Q: An aspartate sits among the hydrophobic residues of a strand in our target, the TolA C-terminal domain-containing protein from Serratia. How does the starting nanobody meet it?

Target: MAATQLSYPERVHNAVSRELRSPEHARGQRCTISIRLRPDGKLASSKIVRGDAPLCAAASAAVQHAQFPPMANATEYALFNAVVLDFVP

Starting nanobody: EVQLVESGGGLVQAGGFLRLSCELRGSIDDNYVMAWFRQAPGKEREFVAGMYRKTYYAEFVKGRFTISRDNAKSTVYLQMSSLKPEDTAIYFCARFHPGRIIIGGPSNTYWGRGTQVTVSS

Structure prediction before any mutation:
Amino acid sequence: MAATQLSYPERVHNAVSRELRSPEHARGQRCTISIRLRPDGKLASSKIVRGDAPLCAAASAAVQHAQFPPMANATEYALFNAVVLDFVP
Amino acid sequence: EVQLVESGGGLVQAGGFLRLSCELRGSIDDNYVMAWFRQAPGKEREFVAGMYRKTYYAEFVKGRFTISRDNAKSTVYLQMSSLKPEDTAIYFCARFHPGRIIIGGPSNTYWGRGTQVTVSS
Repeated sequence: MAATQLSYPERVHNAVSRELRSPEHARGQRCTISIRLRPDGKLASSKIVRGDAPLCAAASAAVQHAQFPPMANATEYALFNAVVLDFVP
Repeated sequence: EVQLVESGGGLVQAGGFLRLSCELRGSIDDNYVMAWFRQAPGKEREFVAGMYRKTYYAEFVKGRFTISRDNAKSTVYLQMSSLKPEDTAIYFCARFHPGRIIIGGPSNTYWGRGTQVTVSS
């Protein structure tokens, strides 16, 4: 098991952050997106749970474009296949 | 507001035993992963053992270490046995939510300061 398996949330954070293009004046806006990931890291689904429309449009785009790392084993999958992303620019 | 305080490290001979403790101070939520990582000089931090709804172990420590939890004391333990010089490292306790990630904020993992384990041959 590689040292990065339980750092998977940080890798998800980085993958999404690289793609996020916050709209003008996004400070103070919020968006919550629920996602499911396949064992190969591909996005299985996403859903906007709540938030401000401009930020959520940008956040959804970032999620769709993000390249999530594949999961190395059953442990990572069991822990990280369902994730809620809270965007707080 | 969550603080992690590791203890129990020290110098021990090969084949020996240690019990590491990680006390959680502040608000506690049972939806978090509690884990032990270690970092030897010149190496990257690596996963050792974790606890969420069940226990998980890195392949290199299988059978020698046991992770456990005492909820009354808000403490997670790593019982280490059959220690080898290769186990020499700083051991860190970590806490993170496996299903919730904040984008735009600080790190999503809480880390302790670490406790040194030194295993002599």

A: Every structure and binding outcome here is computed, not measured. Numbering is sequential along each chain, without an antibody scheme. That aspartate, target Asp86, forms a salt bridge with Arg100 in the binder's CDR3 loop. Binder Gly99, Ile101 and Ile103 pair with the strand through backbone hydrogen bonds, and the isoleucines also lie against a neighbouring target helix.

Q: Call the best nanobody so far the template. With arginine in place of His97 and valine in place of Thr109, is the variant a stronger binder?

A: Yes, it is predicted to be far stronger, and it becomes the template. Binder His97 has no steady contact, while arginine grazes target Phe80. Binder Thr109 only brushes target Glu10, while valine packs against Pro9 and Glu10, plausibly because trading a hydroxyl for a methyl suits their nonpolar carbons. Binder Gly99 also gains a backbone bond to target Leu79, and binder Arg100 and Trp111 settle against target Val84 and Ser7 respectively. Neither edit can be credited alone.

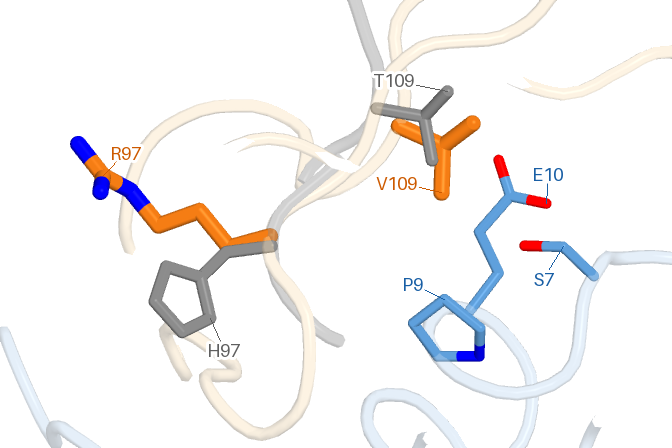
Valine in place of Thr109 and arginine in place of His97, with old side chains gray, new ones orange, and target Ser7, Pro9 and Glu10 blue. Dashes in these pictures mark polar contacts in a single prediction; the text follows the consensus of the predictions, so the two can differ.

Q: Would phenylalanine in place of Tyr57 and threonine in place of Gly99 let a variant outcompete the template?

A: No, it is predicted to lose by a wide margin. Either ring at binder position 57 just skims target Thr75. Threonine keeps glycine's backbone bond to target Val84 but loses that to Leu79, and binder Phe96 stops packing on that leucine. A branched side chain may distort a turn that glycine makes easily.

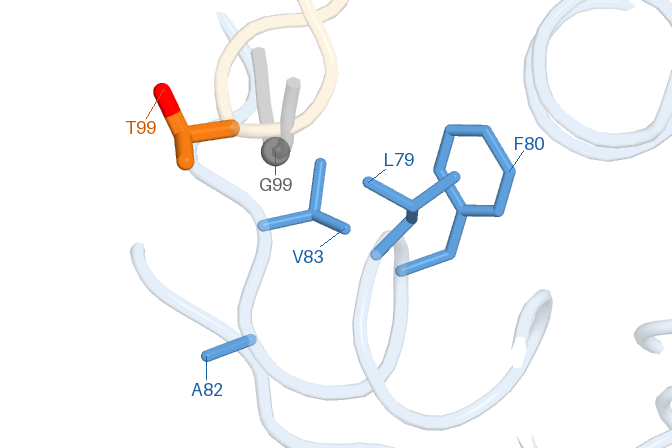
Threonine in place of Gly99, with target Leu79, Phe80, Ala82 and Val83.

Q: Do lysine in place of Ile101 and tyrosine in place of Val109 make a better or a worse binder?

A: A far worse one in the prediction, with no reliable pose. The template's Ile101 nestles among target Pro9, Val12, His13, Val83 and Leu85, a largely hydrophobic pocket likely to resist a charge. Tyrosine may also be too bulky beside target Pro9 and Glu10.

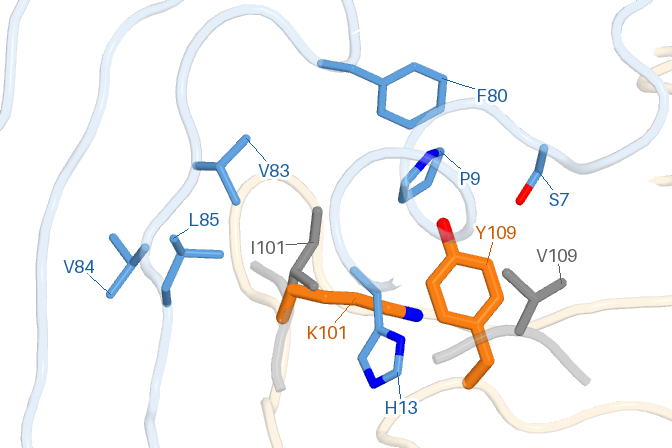
Lysine in place of Ile101 and tyrosine in place of Val109, with target Pro9, His13, Val83 and Leu85.

Q: Is the variant with tyrosine in place of Pro98 stronger than the template?

A: No, it is modelled as about equivalent, so the template stays. Proline lightly touches target Leu79 and Phe80. Tyrosine packs against that leucine, but binder Gly99 loses its backbone bond there, so gain and loss may cancel.

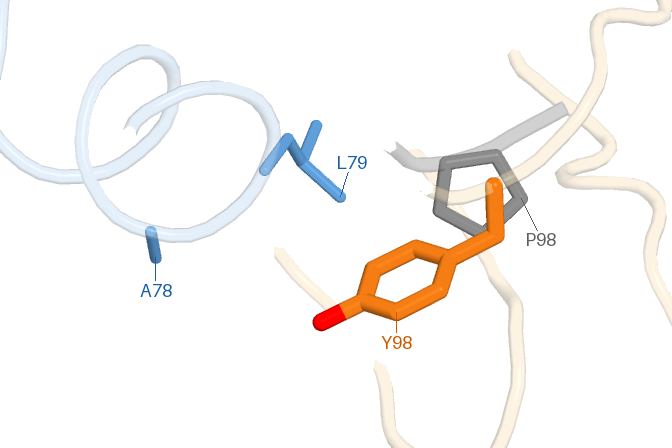
Tyrosine in place of Pro98, with target Ala78 and Leu79.

Q: Would a variant with isoleucine in place of Arg100 and lysine in place of Val109 outcompete the template?

A: No, it is expected to lose badly, and its placement is uncertain. The template's Arg100, although near the like charge of target Arg50, lies on target Val84 and pairs with Asp86. Isoleucine cannot form that salt bridge, and lysine may fit poorly where valine meets target Pro9, even with Glu10 nearby.

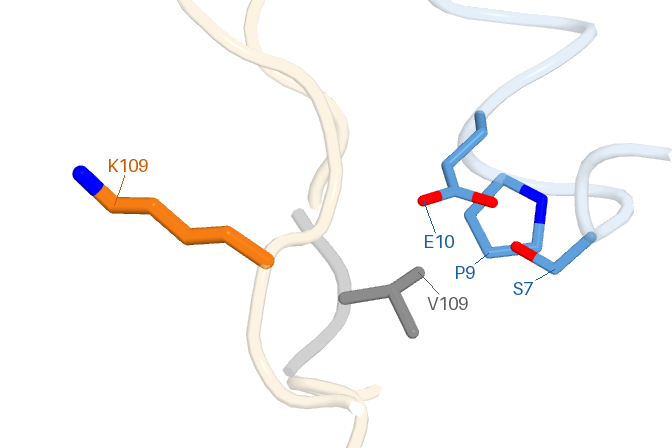
Lysine in place of Val109, laid onto the earlier design's pose, with target Ser7, Pro9 and Glu10.

Q: Is binding better or worse with tryptophan in place of Arg97 and arginine in place of Ile101?

A: Far worse, as computed, and no trustworthy pose emerges. Binder Arg97 only grazes target Phe80, whereas Ile101 fills the pocket. A long, charged side chain there is the likelier problem, though tryptophan may contribute.

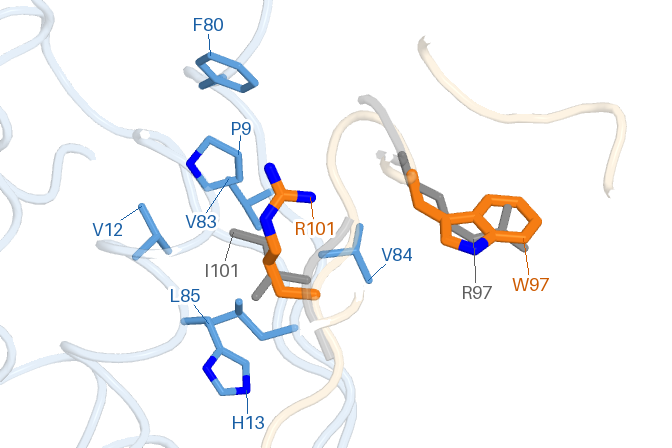
Arginine in place of Ile101 and tryptophan in place of Arg97, with target Pro9, Val12, Phe80 and Leu85.

Q: Do asparagine in place of Val33 and glycine in place of Arg100 give a stronger binder?

A: No, the prediction is much weaker binding, without a dependable structure. Binder Val33, in CDR1, rests on target Leu79, which polar asparagine may suit less well. Glycine removes the side chain that reaches target Val84 and Asp86, and may loosen the loop.

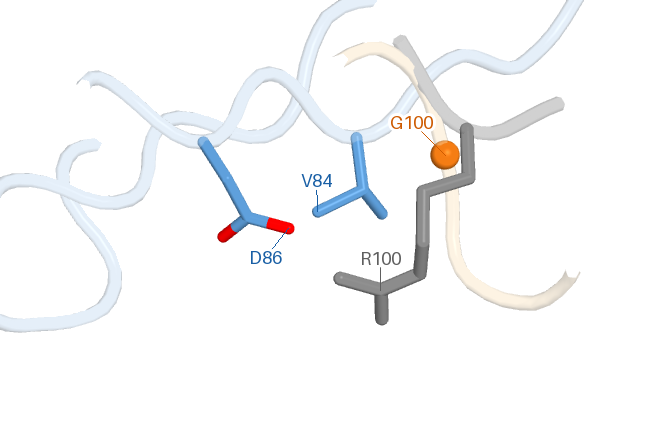
Glycine in place of Arg100, with target Val84 and Asp86.

Q: Would a variant with isoleucine in place of both Gly99 and Arg100 beat the template to the target?

A: No, it is predicted to fall far behind. The loop appears to slip by a residue: binder Ile100 takes over the pocket and backbone bonds of Ile101, while Ile99 lies against target Val84 and Asp86. The salt bridge and glycine's backbone bonds disappear. Binder Val33 and Phe96 also lose target Leu79, and binder Trp111 loses target Ser7. Filling the pocket seems insufficient when the surrounding contacts suffer.

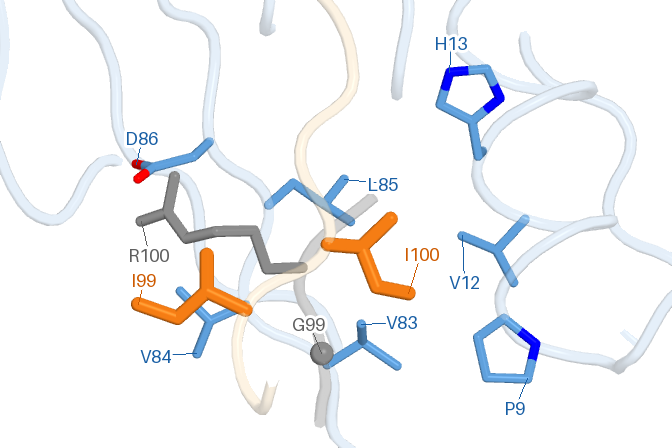
Isoleucine in place of Gly99 and Arg100, the old binder laid onto the new pose, with target Pro9, His13, Val84 and Asp86.

Q: Does lysine in place of Ile101, alone, make the binder better or worse?

A: Far worse, by prediction, with no convincing pose. This isolates the position: the lysine is enough without the earlier tyrosine at 109. Burying its charge among target Val12, Val83 and Leu85 would mean shedding water with no countercharge, which probably explains the loss.

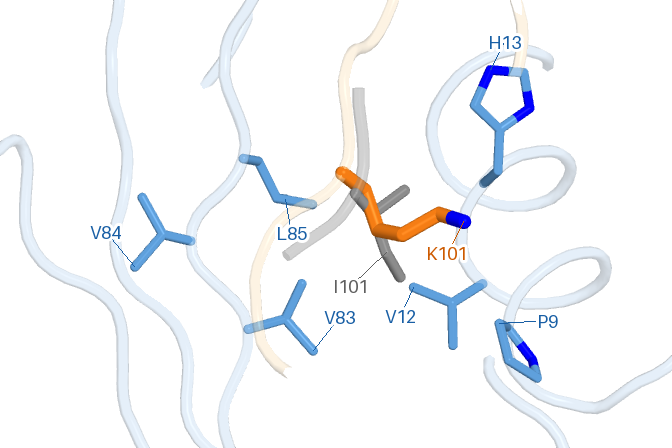
Lysine in place of Ile101, with target Val12, His13, Val83 and Leu85.

Q: Is a variant with isoleucine in place of Gly99 and phenylalanine in place of Ile101 stronger?

A: No, it is computed to be far weaker and cannot be placed with confidence. Phenylalanine is hydrophobic but may have the wrong shape for the pocket. Alternatively, isoleucine may disturb glycine's backbone bonds to target Leu79 and Val84.

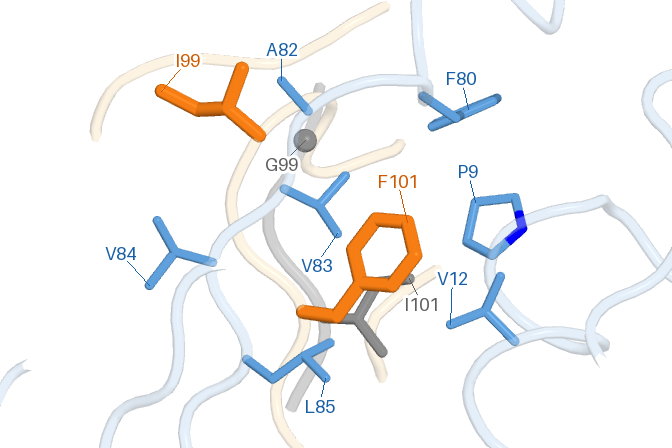
Phenylalanine in place of Ile101 and isoleucine in place of Gly99, with target Val12, Phe80, Val83 and Leu85.

Q: With lysine in place of Pro98 and serine in place of Ile102, would the variant outcompete the template?

A: Yes, plausibly it would: predicted binding improves, and both edits enter the template. Lysine packs against target Leu79, presumably through its hydrocarbon stem, where proline makes only glancing contact. Serine gives up isoleucine's packing on target Val88 and brushes His13 and Asp86. That packing seems dispensable, but which edit brings the gain is unresolved.

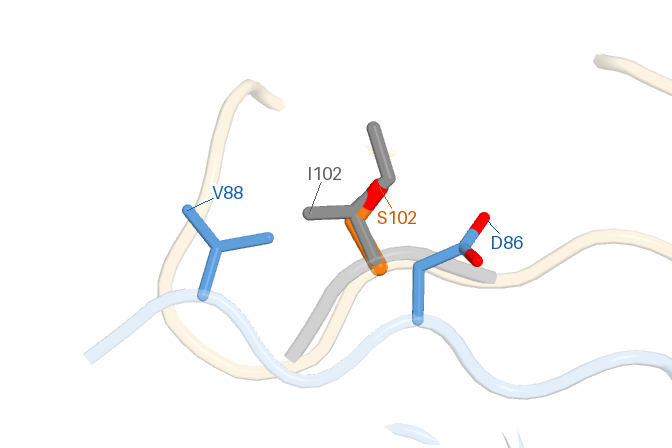
Serine in place of Ile102, with target Asp86 and Val88.

Q: Do tryptophan in place of Tyr56 and phenylalanine in place of Gly105 help or hurt?

A: They give a worse binder in the prediction. Tryptophan, in CDR2, lies on target Thr75 and Leu79 as tyrosine does. Phenylalanine keeps glycine's faint contact with target Val88 and adds another with His13. The added bulk finds little new packing, but the contacts do not explain the decline.

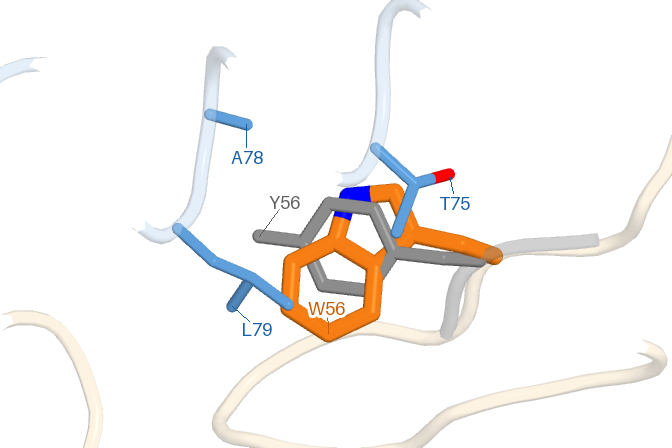
Tryptophan in place of Tyr56, with target Thr75, Ala78 and Leu79.

Q: Is binding stronger with valine in place of Arg100 and asparagine in place of Ile101?

A: No, it is modelled as far weaker. Valine loses the salt bridge and only skims the strand. Asparagine keeps the strand pairing and hydrogen-bonds to the backbone of target Pro9, but packs only on Leu85, whereas the template's isoleucine spans the pocket, now including target Phe80. Binder Phe96 and Gly99 also let go of target Leu79, and binder Val109 of target Pro9. The new polar bond apparently cannot repay these losses.

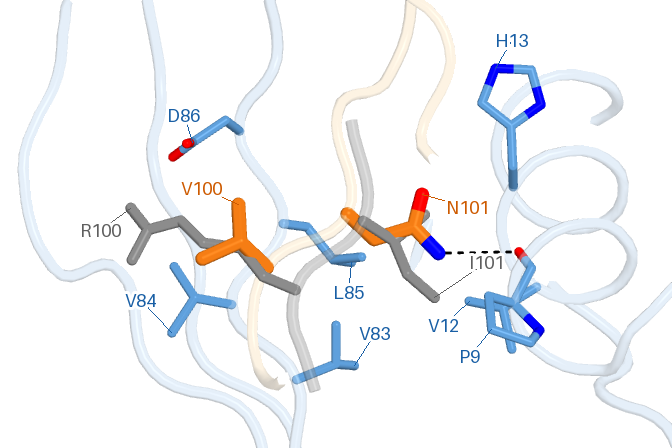
Asparagine in place of Ile101 and valine in place of Arg100, with target Pro9, Val83, Leu85 and Asp86.

Q: Would tyrosine in place of Gly99 and aspartate in place of Ser102 let a variant outcompete the template?

A: No, it is expected to lose heavily. Tyrosine lacks glycine's backbone bond to target Leu79, and aspartate, unlike serine, puts a negative charge beside target Asp86, probably repelling it. Binder Phe47, Tyr57 and Lys98 gain contacts around target Thr75 and Leu79, but binder Phe96, Ile101 and Val109 each lose some packing.

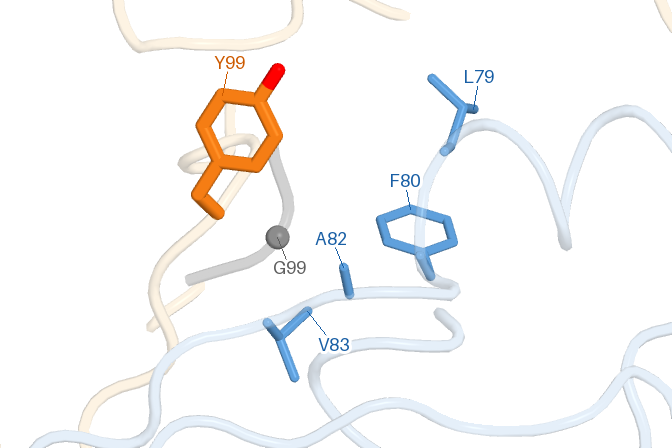
Tyrosine in place of Gly99, with target Leu79, Phe80, Ala82 and Val83.

Q: Does phenylalanine in place of Asp29 turn this into a better or a worse binder?

A: A better one, as predicted, and the edit is carried forward into the template. Neither side chain at this CDR1 position touches the target steadily, so the contacts do not explain the gain. An indirect effect on loop shape or charge is possible.

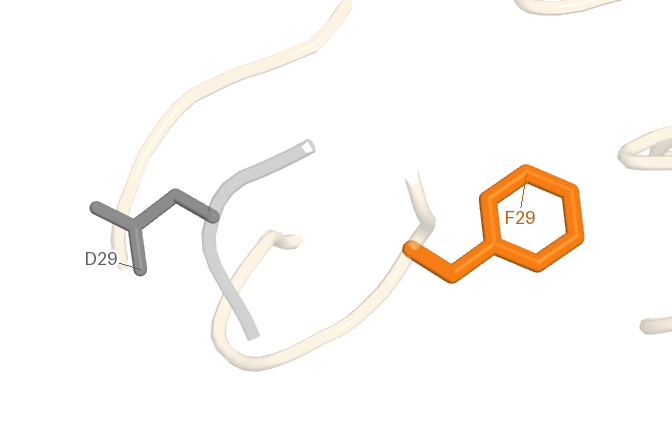
Phenylalanine in place of Asp29, the old binder laid onto the new pose, with no target residue close enough to draw.

Q: Is the variant with tyrosine in place of Phe96 a stronger binder?

A: No, its computed binding is far weaker. Phenylalanine sits against target Pro9, Leu79 and Phe80, and tyrosine loses the leucine. The only difference is a hydroxyl, which suggests that this nonpolar patch lacks room or a hydrogen-bond partner for it.

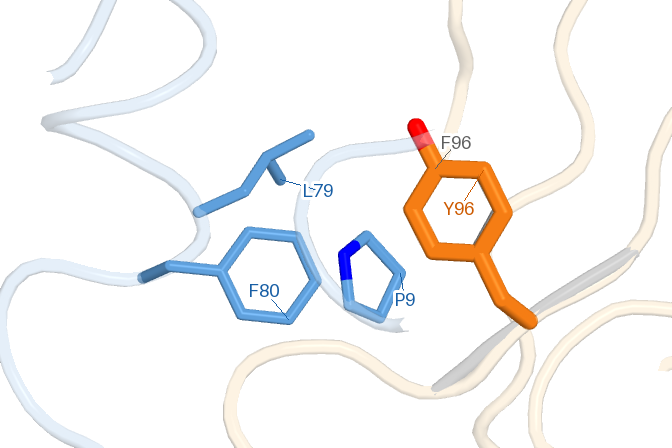
Tyrosine in place of Phe96, with target Pro9, Leu79 and Phe80.

Q: Would a variant with phenylalanine in place of Lys98 and glutamate in place of Ile101 win against the template?

A: No, it is predicted to trail far behind. Phenylalanine meets target Leu79 as lysine does. Glutamate keeps the strand pairing but retains only target Val83 from the pocket, again suggesting that charge is unwelcome there. Binder Phe96 and Gly99 lose their hold on target Leu79, and new contacts from binder Phe37, Phe47 and Tyr57 do not appear to compensate.

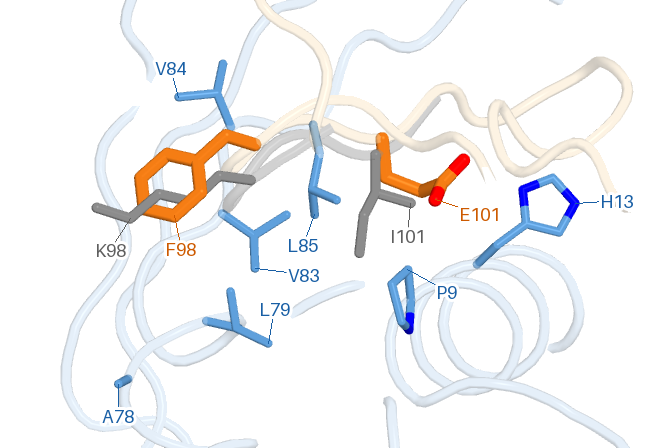
Glutamate in place of Ile101 and phenylalanine in place of Lys98, with target His13, Leu79, Val83 and Leu85.

Q: Is the binder better or worse with serine in place of Arg100 and alanine in place of Gly104?

A: Much worse, according to the prediction, with no settled pose. Serine is short and neutral, so it cannot replace the salt bridge to target Asp86. Binder Gly104 only grazes target His13 and Val88, though alanine might restrict the loop.

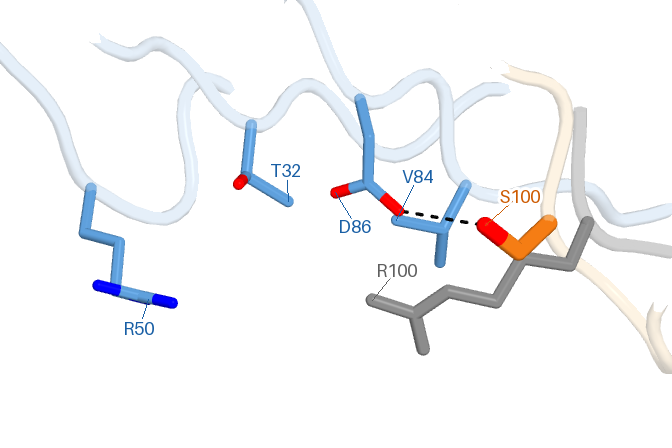
Serine in place of Arg100, with target Thr32, Arg50, Val84 and Asp86.

Q: Do threonine in place of Gly99 and arginine in place of Ile103 make a stronger binder?

A: No, the variant is expected to be far weaker, and its pose is unreliable. The template's Ile103 lies against target His13, Val16 and Phe87 while its backbone bonds to Asp86 and Val88. Arginine probably suits that mostly nonpolar surface poorly, but threonine at 99 also appears in an earlier losing variant, so the blame cannot be divided.

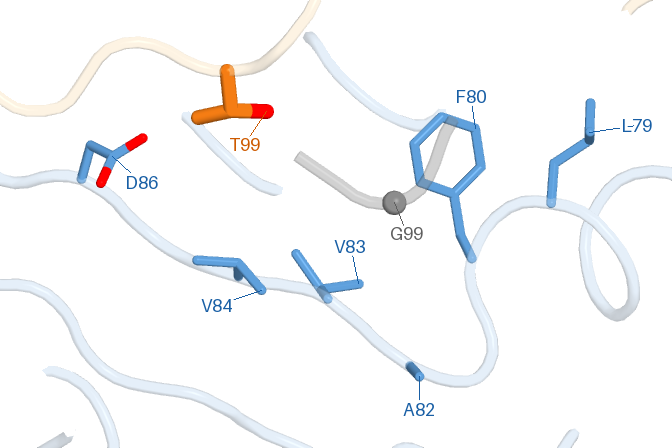
Threonine in place of Gly99, laid onto the earlier design's pose, with target Leu79, Phe80, Val84 and Asp86.

Q: Which design is best overall?

A: The one carrying Phe29, Arg97, Lys98, Ser102 and Val109. It is predicted to bind far better than the start, with a confidently modelled interface.

Final nanobody: EVQLVESGGGLVQAGGFLRLSCELRGSIFDNYVMAWFRQAPGKEREFVAGMYRKTYYAEFVKGRFTISRDNAKSTVYLQMSSLKPEDTAIYFCARFRKGRISIGGPSNVYWGRGTQVTVSS

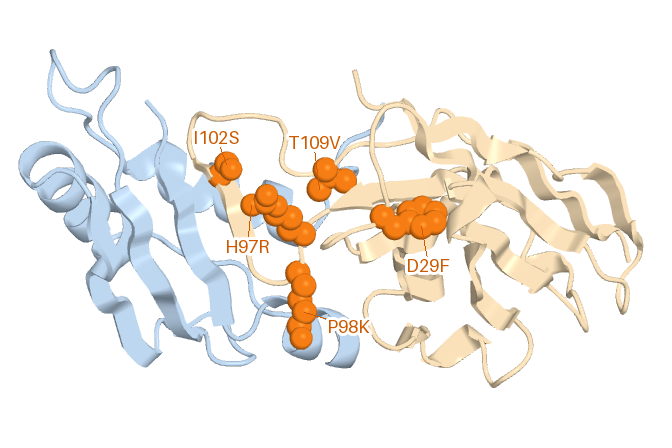
The whole final complex, with the target pale blue, the binder pale orange and side chains that differ from the start as orange spheres.

Q: What does this target want from a binder?

A: The predictions favor a CDR3 that pairs its backbone with target Val84, Asp86 and Val88, while binder Ile101 and Ile103 cover the hydrophobic surface between strand and helix. They favor glycine at binder position 99 and arginine at 100, facing target Asp86, although those positions and 103 are only ever changed alongside another edit.

Around that core, they favor nonpolar packing: binder Val33, Tyr56, Phe96 and Lys98 around target Leu79, and binder Val109 against target Pro9. Binder position 102 can be small and polar, and phenylalanine at 29 helps without a steady contact. Framework residues Glu44, Arg45, Phe47 and Trp111 add contacts at the rim.

The clearest things to avoid, each shown by a single edit, are lysine at binder position 101 and tyrosine at 96. Paired edits also argue against other charged, polar or aromatic residues at 101, any side chain at 99, losing Arg100, a negative charge at 102, a positive one at 103, and extra bulk at 56 and 105.